Student: Which surface of the target does this antibody cover?

Tutor: A patch of loops, helices and strands on UPF0235 protein E6J72_11865, from a Deltaproteobacteria bacterium, where charged side chains mix with hydrophobic ones and exposed backbone. All structures and binding effects here are predicted, not measured.

Student: The target sequence is: MTAGDVKRAVLHVRVVPRAARAALTRDQAGRWRAHVTAPPIDGAANRALVALLADRLGLPKRAFALLRGERGRDKIVAVEGASAAEIDTRLGDVVSRVDKTPRRG

The starting Fv is: VH: QVQLQQSGTELMRPGASVKISCKAFGYTFTDYIMNWMKQRPGQGLDWIGYIDPSNDDTTNNRKFKGKATLTVDRSSSTAYMELSSLTSEDSAVYYCARFDRYRQGLDYWGQGTLVTVSA VL: DIVLTQSPTYLAVSLGQRATISCRASESVDYFGTSFLHWYQQKPGQPPKLLIYRASRLDSGIPARFSGSGSRTDFTLTINPVETDDVATYYCQQTRYDPLTFGSGTKLEIK

The predicted pose of the binder on its target:
């Protein structure tokens, strides 16, 4: 195996805990912000972050690893199976439909 | 060397519970998700569920909800599976196996634990 | 749940010849062109052993006569040439979705 054969994305995400509902947004600098309903204690926010990303990306939680930021708001998350560009495009597409689309009955 | 060592054969009666262990060697236990599989004699493999030893997060196959409970003891690098309310349908070999995120597959398996439930 | 259908169920191959085992998934197990499909070998009384991961990647220590190919729903394990040590049951497995699912197995014999 060479490094060029490995598909792995590294995501930089800022967590906003105690949000009214789960959502992904971009800030003014283009950074991902993950709004989670969980409190910022005992790893609850970290688990909620992984659950949110898994849901939006259509991957199981086991595809994600928290590399950095176990205690801070700024998280680094690895996702196996796709490149950073593929993940960023997928998140952008899903977020524009799910987190901004008016609710329909 | 990576090794998963499972507890020995269990001879059980219907209605009892049994707890199977899987002790990890040669790697950082909390870095890998632990999976459990069931294989009845001469048959294929069923996935029971997994547990993330770093945070105790579990995901179970709905076929085994209420049957199998997954836990870990981080201080002894040991994963456990408890099977409750045993019936003859639970007679099988049970495997633990490590999930490798790079491979996205099960790269190391325990030797298996035979559970026999005599009706 | 993703159903993996293996064929054939039993395969008898002459020593030194090629064995080909098929695995078909009920829906794609790919994500952006990465296939979450793996192959395992199981000999009697032993646990399964990983051979091929992500459809085509040979795991460490596995002989080069094993190879895998395919994508999305159709996958193939090839053993060429077949040796006596290859008598075993072979399983495909997907990890794209929970629950993890295995194929029903292909038993390889030397004729």
């Amino acid at each position: 195996m060479t490094a060029g054969d490995v598909k792995r994305a590294v995501l930089h995400v800022r967590v906003v805990p105690r949000a009214a509902r789960a959502a992904l947004t971009r800030d003014q600098a283009g950074r991902w912000r993950a709004h989670v309903t969980a409190p910022p204690i005992d790893g609850a926010a970290n688990r909620a972050l992984v659950a949110l990303l898994a849901d939006r990306l259509g991957l199981p939680k086991r595809a994600f690893a928290l590399l950095r930021g176990e205690r801070g708001r700024d998280k680094i998350v690895a996702v196996e199976g796709a490149s950073a560009a593929e993940i960023d495009t997928r998140l952008g597409d899903v977020v524009s439909r799910v987190d901004k689309t008016p609710r329909r009955g | 060397q990576v090794q998963l060592q499972q507890s020995g054969t269990e001879l059980m009666r219907p209605g009892a519970s049994v707890k199977i262990s899987c002790k990890a060697f040669g790697y950082t236990f909390t870095d890998y998700i632990m999976n459990w599989m069931k294989q009845r004699p001469g048959q294929g493999l069923d996935w029971i569920g997994y547990i993330d030893p770093s945070n105790d997060d579990t995901t179970n196959n709905r076929k085994f909800k209420g049957k199998a409970t997954l836990t870990v003891d981080r201080s002894s690098s040991t994963a456990y599976m408890e099977l409750s309310s045993l019936t003859s349908e639970d007679s099988a070999v049970y495997y633990c196996a490590r999930f490798d995120r790079y491979r996205q597959g099960l790269d190391y398996w325990g030797q298996g634990t035979l559970v026999t439930v005599s009706a | 749940d993703i159903v993996l259908t293996q064929s054939p169920t039993y395969l008898a191959v002459s020593l030194g010849q090629r064995a080909t085992i098929s695995c078909r998934a009920s829906e794609s197990v790919d994500y952006f062109g990465t296939s979450f499909l793996h192959w395992y070998q199981q000999k009697p009384g032993q646990p399964p052993k990983l051979l091929i991961y992500r459809a085509s990647r040979l795991d460490s220590g596995i002989p080069a006569r094993f190879s895998g190919s395919g994508s999305r729903t159709d996958f193939t394990l090839t053993i060429n040439p077949v040796e006596t040590d290859d008598v075993a049951t072979y399983y495909c497995q997907q990890t794209r979705y929970d629950p993890l699912t295995f194929g029903s197995g292909t038993k390889l014999e030397i004729k």

How do they meet?

Tutor: HC and LC mark the antibody's heavy and light chains, each numbered sequentially; unprefixed residues belong to the target. HC I33, HC Y50 and HC F99 surround R62, which pairs with LC D98. CDR-L1 lies across L57, L59, G81 and A82, while CDR-H3 and CDR-L2 reach the target's N-terminal stretch.

Student: In the first round, do LC Y31R and LC Y97W hurt binding?

Tutor: Yes, predicted binding drops sharply. LC Y31 rests against L57, L59 and A82 and hydrogen-bonds to the L57 backbone, while the LC Y97 backbone bonds to R62. Arginine may suit that hydrophobic patch poorly, but the variant has no reliable pose to check.

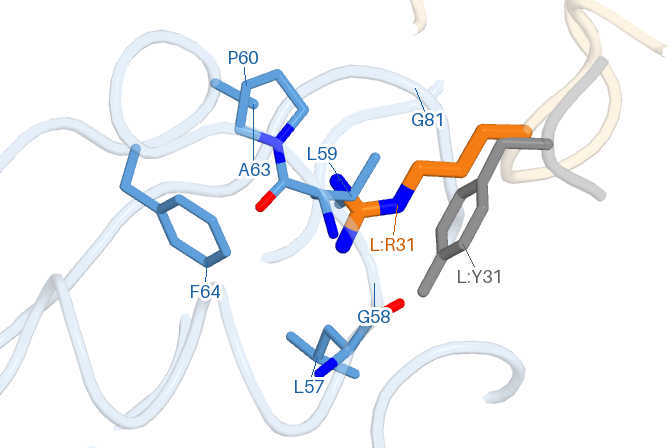
LC Y31R is overlaid on the earlier pose near L57 and L59, with the old side chain gray, the new orange and target residues blue. Only one of the repeated predictions is pictured each time, with dashes for its possible hydrogen bonds; the text goes by what most predictions agree on, which may be fewer bonds.

Student: Real talk, are HC L106S and LC T34N bad news?

Tutor: No, good news: predicted binding rises, and this becomes the working design. Neither residue at HC 106 steadily touches the target. LC N34 stays against G81 but loses threonine's hydrogen bond to its backbone. Elsewhere, HC Q104 gains a bond to the R62 backbone, HC R101 leaves A65, and LC R57 loses its salt bridge with D5. These mixed changes don't clearly explain the gain.

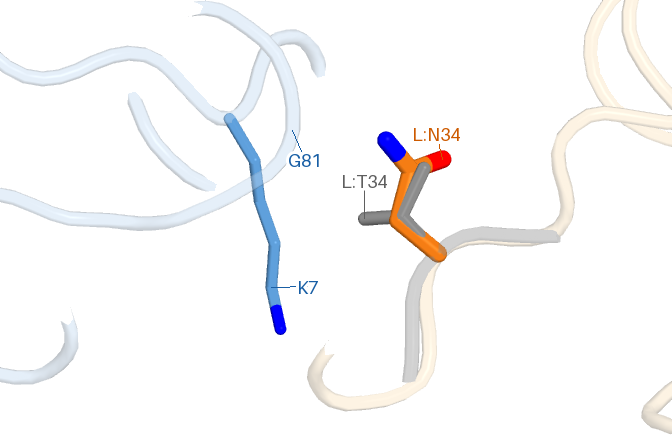
LC T34N is shown beside K7 and G81.

Student: What's the effect of HC D57A with LC R54L?

Tutor: Negative, and strongly so in the prediction. In the working design, HC D57 forms a salt bridge with K61, and LC R54 with E80. Both substitutions remove the charge, which may be why no dependable pose emerges.

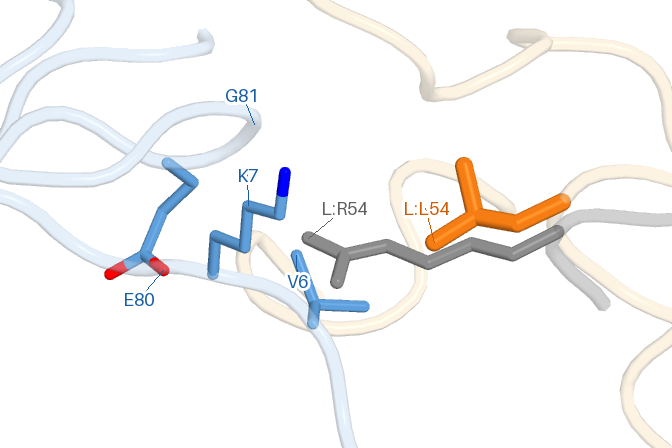
LC R54L is shown near V6, K7 and E80.

Student: Would swapping the working design for the HC Y50M, HC F99L variant improve binding?

Tutor: No, a large predicted setback. Both original rings lie against R62. Methionine and leucine remain hydrophobic but lack the flat aromatic faces that suit arginine, a plausible cause, though their placement is uncertain.

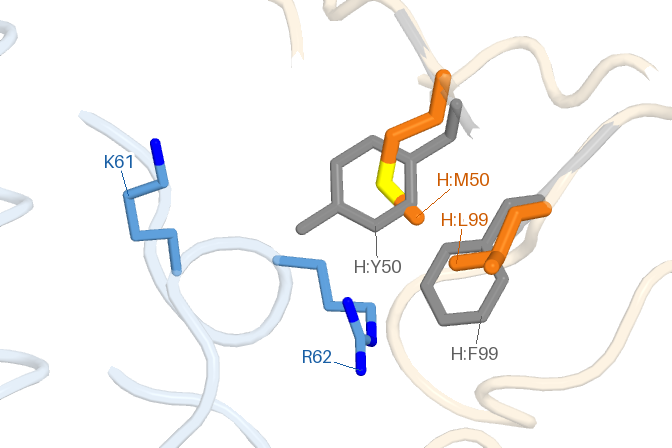
HC Y50M and HC F99L appear with K61 and R62.

Student: Tell me plainly whether HC I33N with LC R57N helps or harms.

Tutor: It harms predicted binding badly, leaving no trustworthy pose. HC I33 touches R62, and LC R57 lies against D5, bonding to its backbone. Asparagine probably offers too little hydrophobic surface at the first site and too little reach at the second.

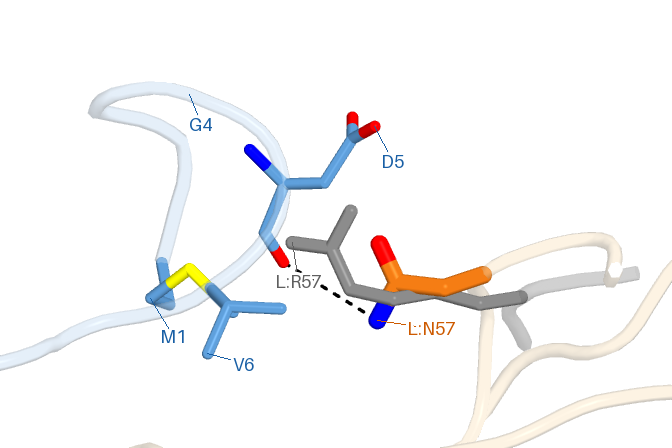
LC R57N is shown near G4, D5 and V6.

Student: Do HC Q104Y and LC N34H hurt binding?

Tutor: Yes, severely, according to the prediction. HC Q104 bonds to the R62 backbone, and LC N34 sits against G81. Rings may be too bulky so near the target's main chain, although no convincing pose shows a clash.

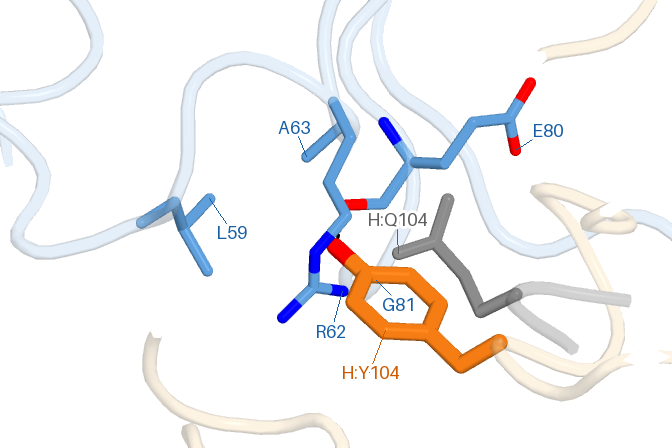
HC Q104Y appears among R62, A63 and E80.

Student: Is HC Y102H with LC R96Q bad news?

Tutor: Yes, modelled binding suffers greatly. HC Y102 leans on V6, and LC R96 bonds to the G58 backbone. The shorter replacements might fail to reach those partners, but the variant can't be placed reliably.

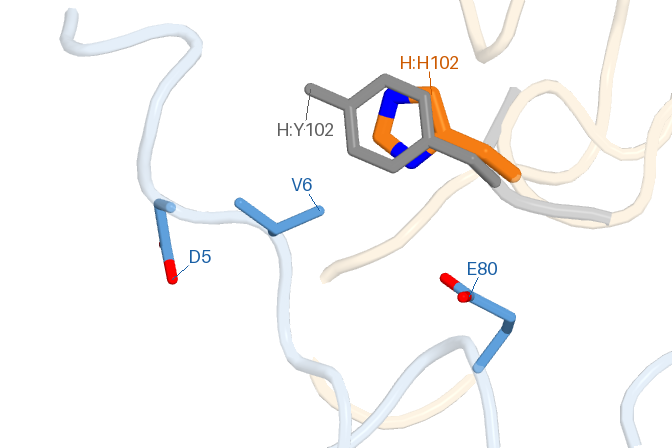
HC Y102H is shown with D5, V6 and E80.

Student: What's the effect of LC Y31K with LC Y97G?

Tutor: Negative, with a steep predicted fall and no settled pose. Like arginine earlier, lysine brings charge to the patch at L59 and A82. Glycine could still bond to R62 through its backbone but may loosen CDR-L3. These positions again change together, so their effects can't be separated.

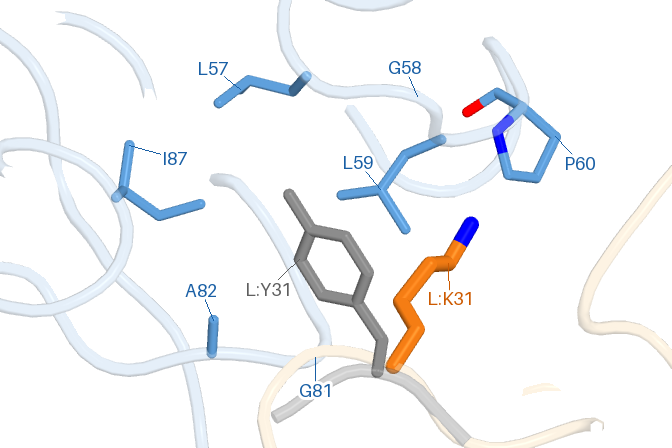
LC Y31K is overlaid on the earlier pose near L57, L59 and A82.

Student: Would switching to HC I33L with LC Y31H improve on the working design?

Tutor: No, a predicted setback. HC L33 still touches R62. LC H31 keeps the L57 backbone bond and adds one to G58, but loses contact with A82. HC Y50 gains a hydrogen bond to R62 and HC R101 settles against it, while the HC D57 bridge to K61 and the LC R57 bond to the D5 backbone disappear. The gains apparently don't repay the losses.

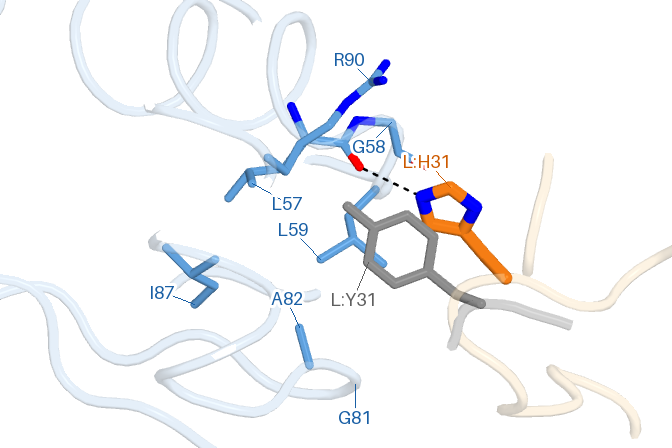
LC Y31H appears beside L57, G58, L59 and A82.

Student: Plainly, does HC I33D with LC R57K help or harm?

Tutor: It harms predicted binding greatly, and the pose becomes uncertain. Aspartate near R62 sounds attractive, but it sacrifices isoleucine's hydrophobic contact and is costly to bury. Lysine keeps the charge near D5, yet may not reproduce arginine's bond to that backbone.

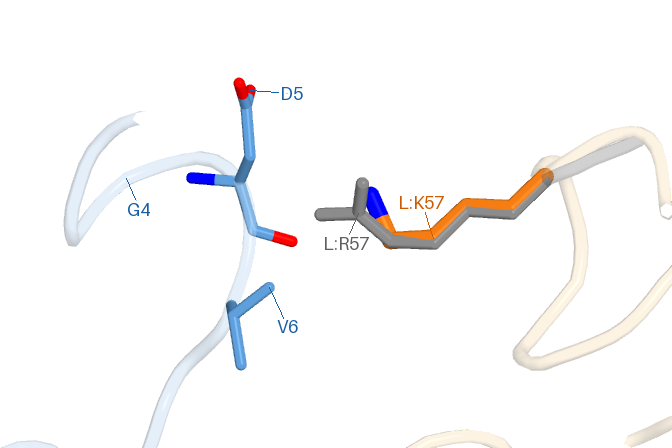
LC R57K is overlaid on the earlier pose beside D5 and V6.

Student: Do HC F99K and LC D98I hurt binding?

Tutor: Yes, computed binding is far weaker, with no credible pose. Both original residues hold R62. Lysine puts a like charge where the ring sits, and isoleucine removes the salt bridge, so either could be responsible.

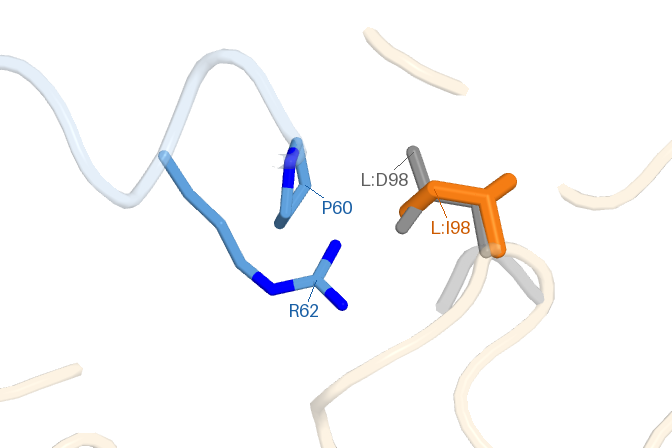
LC D98I is overlaid on the earlier pose near P60 and R62.

Student: Real talk, are HC D57F and LC R54N bad news?

Tutor: Yes, expected binding suffers heavily. The charged partners of K61 and E80 are removed again, and again no clear pose emerges. Different replacements giving the same result suggest that at least one bridge matters.

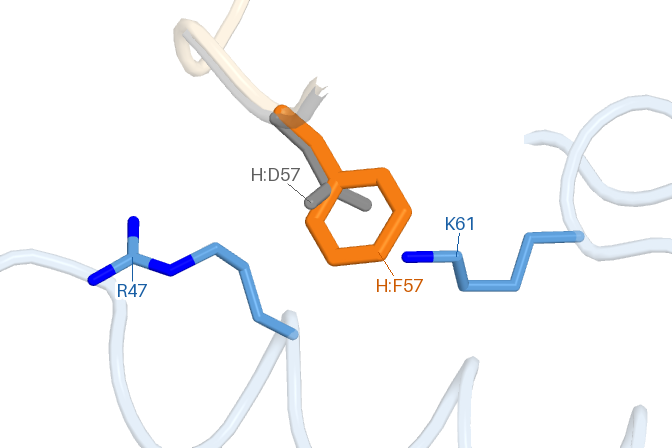
HC D57F is overlaid on the earlier pose near R47 and K61.

Student: And the effect of HC F99L with LC D98E?

Tutor: Negative, by a wide predicted margin. Leucine removes a ring from R62, while glutamate keeps the partner charge on a longer arm. The site may need the ring, aspartate's spacing or both; the pose is too uncertain to say.

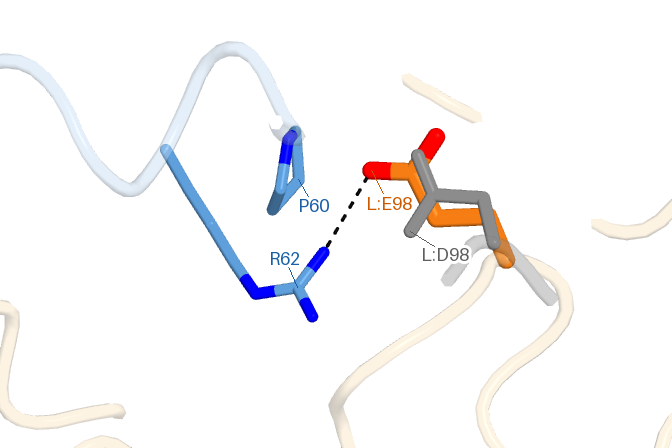
LC D98E is shown with P60 and R62.

Student: Would swapping the working design for HC Y102R with LC T95V improve binding?

Tutor: Yes, a large predicted improvement, making this the working design. Where HC Y102 only leans on V6, HC R102 bonds to the V6 backbone, forms a salt bridge with E80 and lies against R8, despite their like charges. LC V95 keeps its bond to R62, which uses the antibody's backbone. HC Q104 adds a hydrogen bond to R62, and LC R57 regains its D5 bridge. The arginine looks the likelier cause, but neither substitution is tested alone.

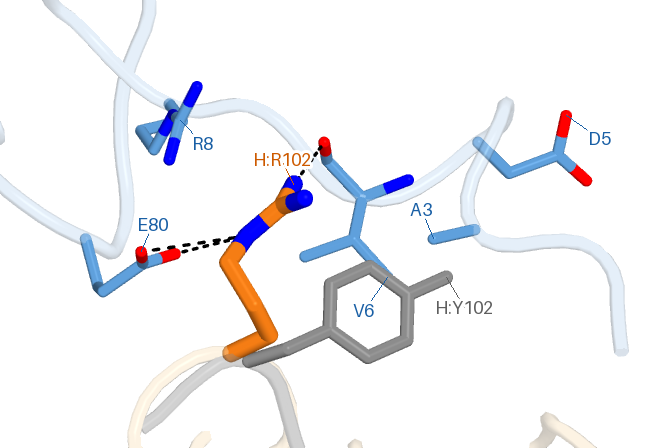
HC Y102R appears among V6, R8 and E80.

Student: Tell me plainly whether HC F99K with LC R96Y helps or harms.

Tutor: It harms modelled binding severely, leaving the pose unresolved. Lysine again replaces a ring beside R62 and may repel it, while tyrosine may miss the bond that LC R96 makes to the G58 backbone.

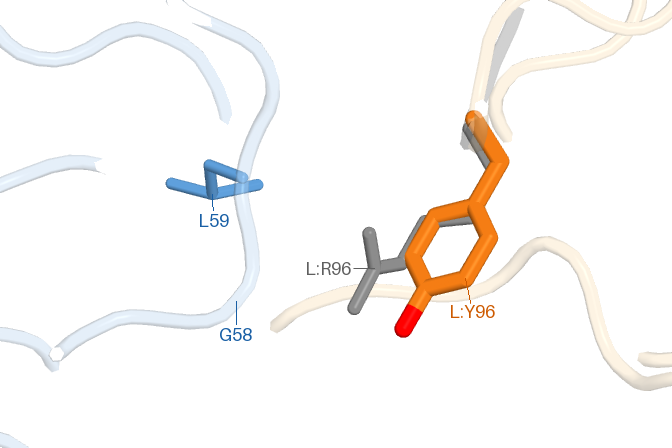
LC R96Y is overlaid on the earlier pose beside G58 and L59.

Student: Do LC F32Y and LC R96E hurt binding?

Tutor: Yes, predicted binding falls a long way. LC F32 nestles against A82, E86 and R90, where an added hydroxyl may not fit. Glutamate, unlike arginine, can't donate a hydrogen bond to the G58 carbonyl. Without a reliable pose, both explanations are inferences.

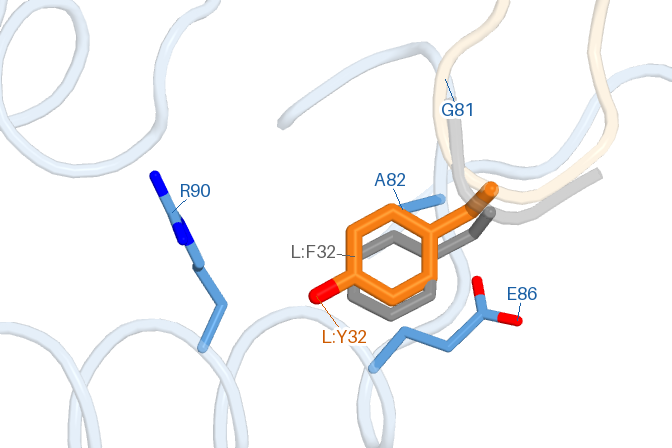
LC F32Y is shown near A82, E86 and R90.

Student: Which design comes out best overall?

Tutor: The one carrying HC Y102R, HC L106S, LC T34N and LC T95V. It is predicted to bind far better than the start, with a confidently modelled interface. Its sequence is: VH: QVQLQQSGTELMRPGASVKISCKAFGYTFTDYIMNWMKQRPGQGLDWIGYIDPSNDDTTNNRKFKGKATLTVDRSSSTAYMELSSLTSEDSAVYYCARFDRRRQGSDYWGQGTLVTVSA VL: DIVLTQSPTYLAVSLGQRATISCRASESVDYFGNSFLHWYQQKPGQPPKLLIYRASRLDSGIPARFSGSGSRTDFTLTINPVETDDVATYYCQQVRYDPLTFGSGTKLEIK

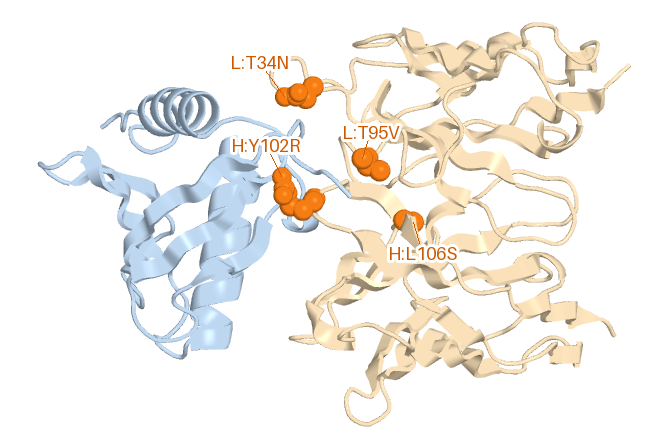
The whole final complex shows the target in pale blue, the binder in pale orange and side chains that differ from the start as orange spheres.

Student: So what does this target want from a binder?

Tutor: The predictions favor enclosing R62 with hydrophobic HC I33, aromatic HC Y50 and HC F99, and acidic LC D98, supported by hydrogen bonds from HC R101, HC Q104 and the LC V95 backbone. Around that, they favor complementary charges: HC D57 for K61, HC R102 for E80 and LC R57 for D5. They also favor aromatic LC Y31 and LC F32 around A82, a compact polar residue at LC 34 by G81, and a long hydrogen-bond donor at LC 96 for G58.

Because the substitutions come in pairs, individual preferences remain tentative. Still, the predictions argue against removing rings or adding positive charge beside R62, stripping away salt bridges, or putting charge on the hydrophobic patch at L59 and A82.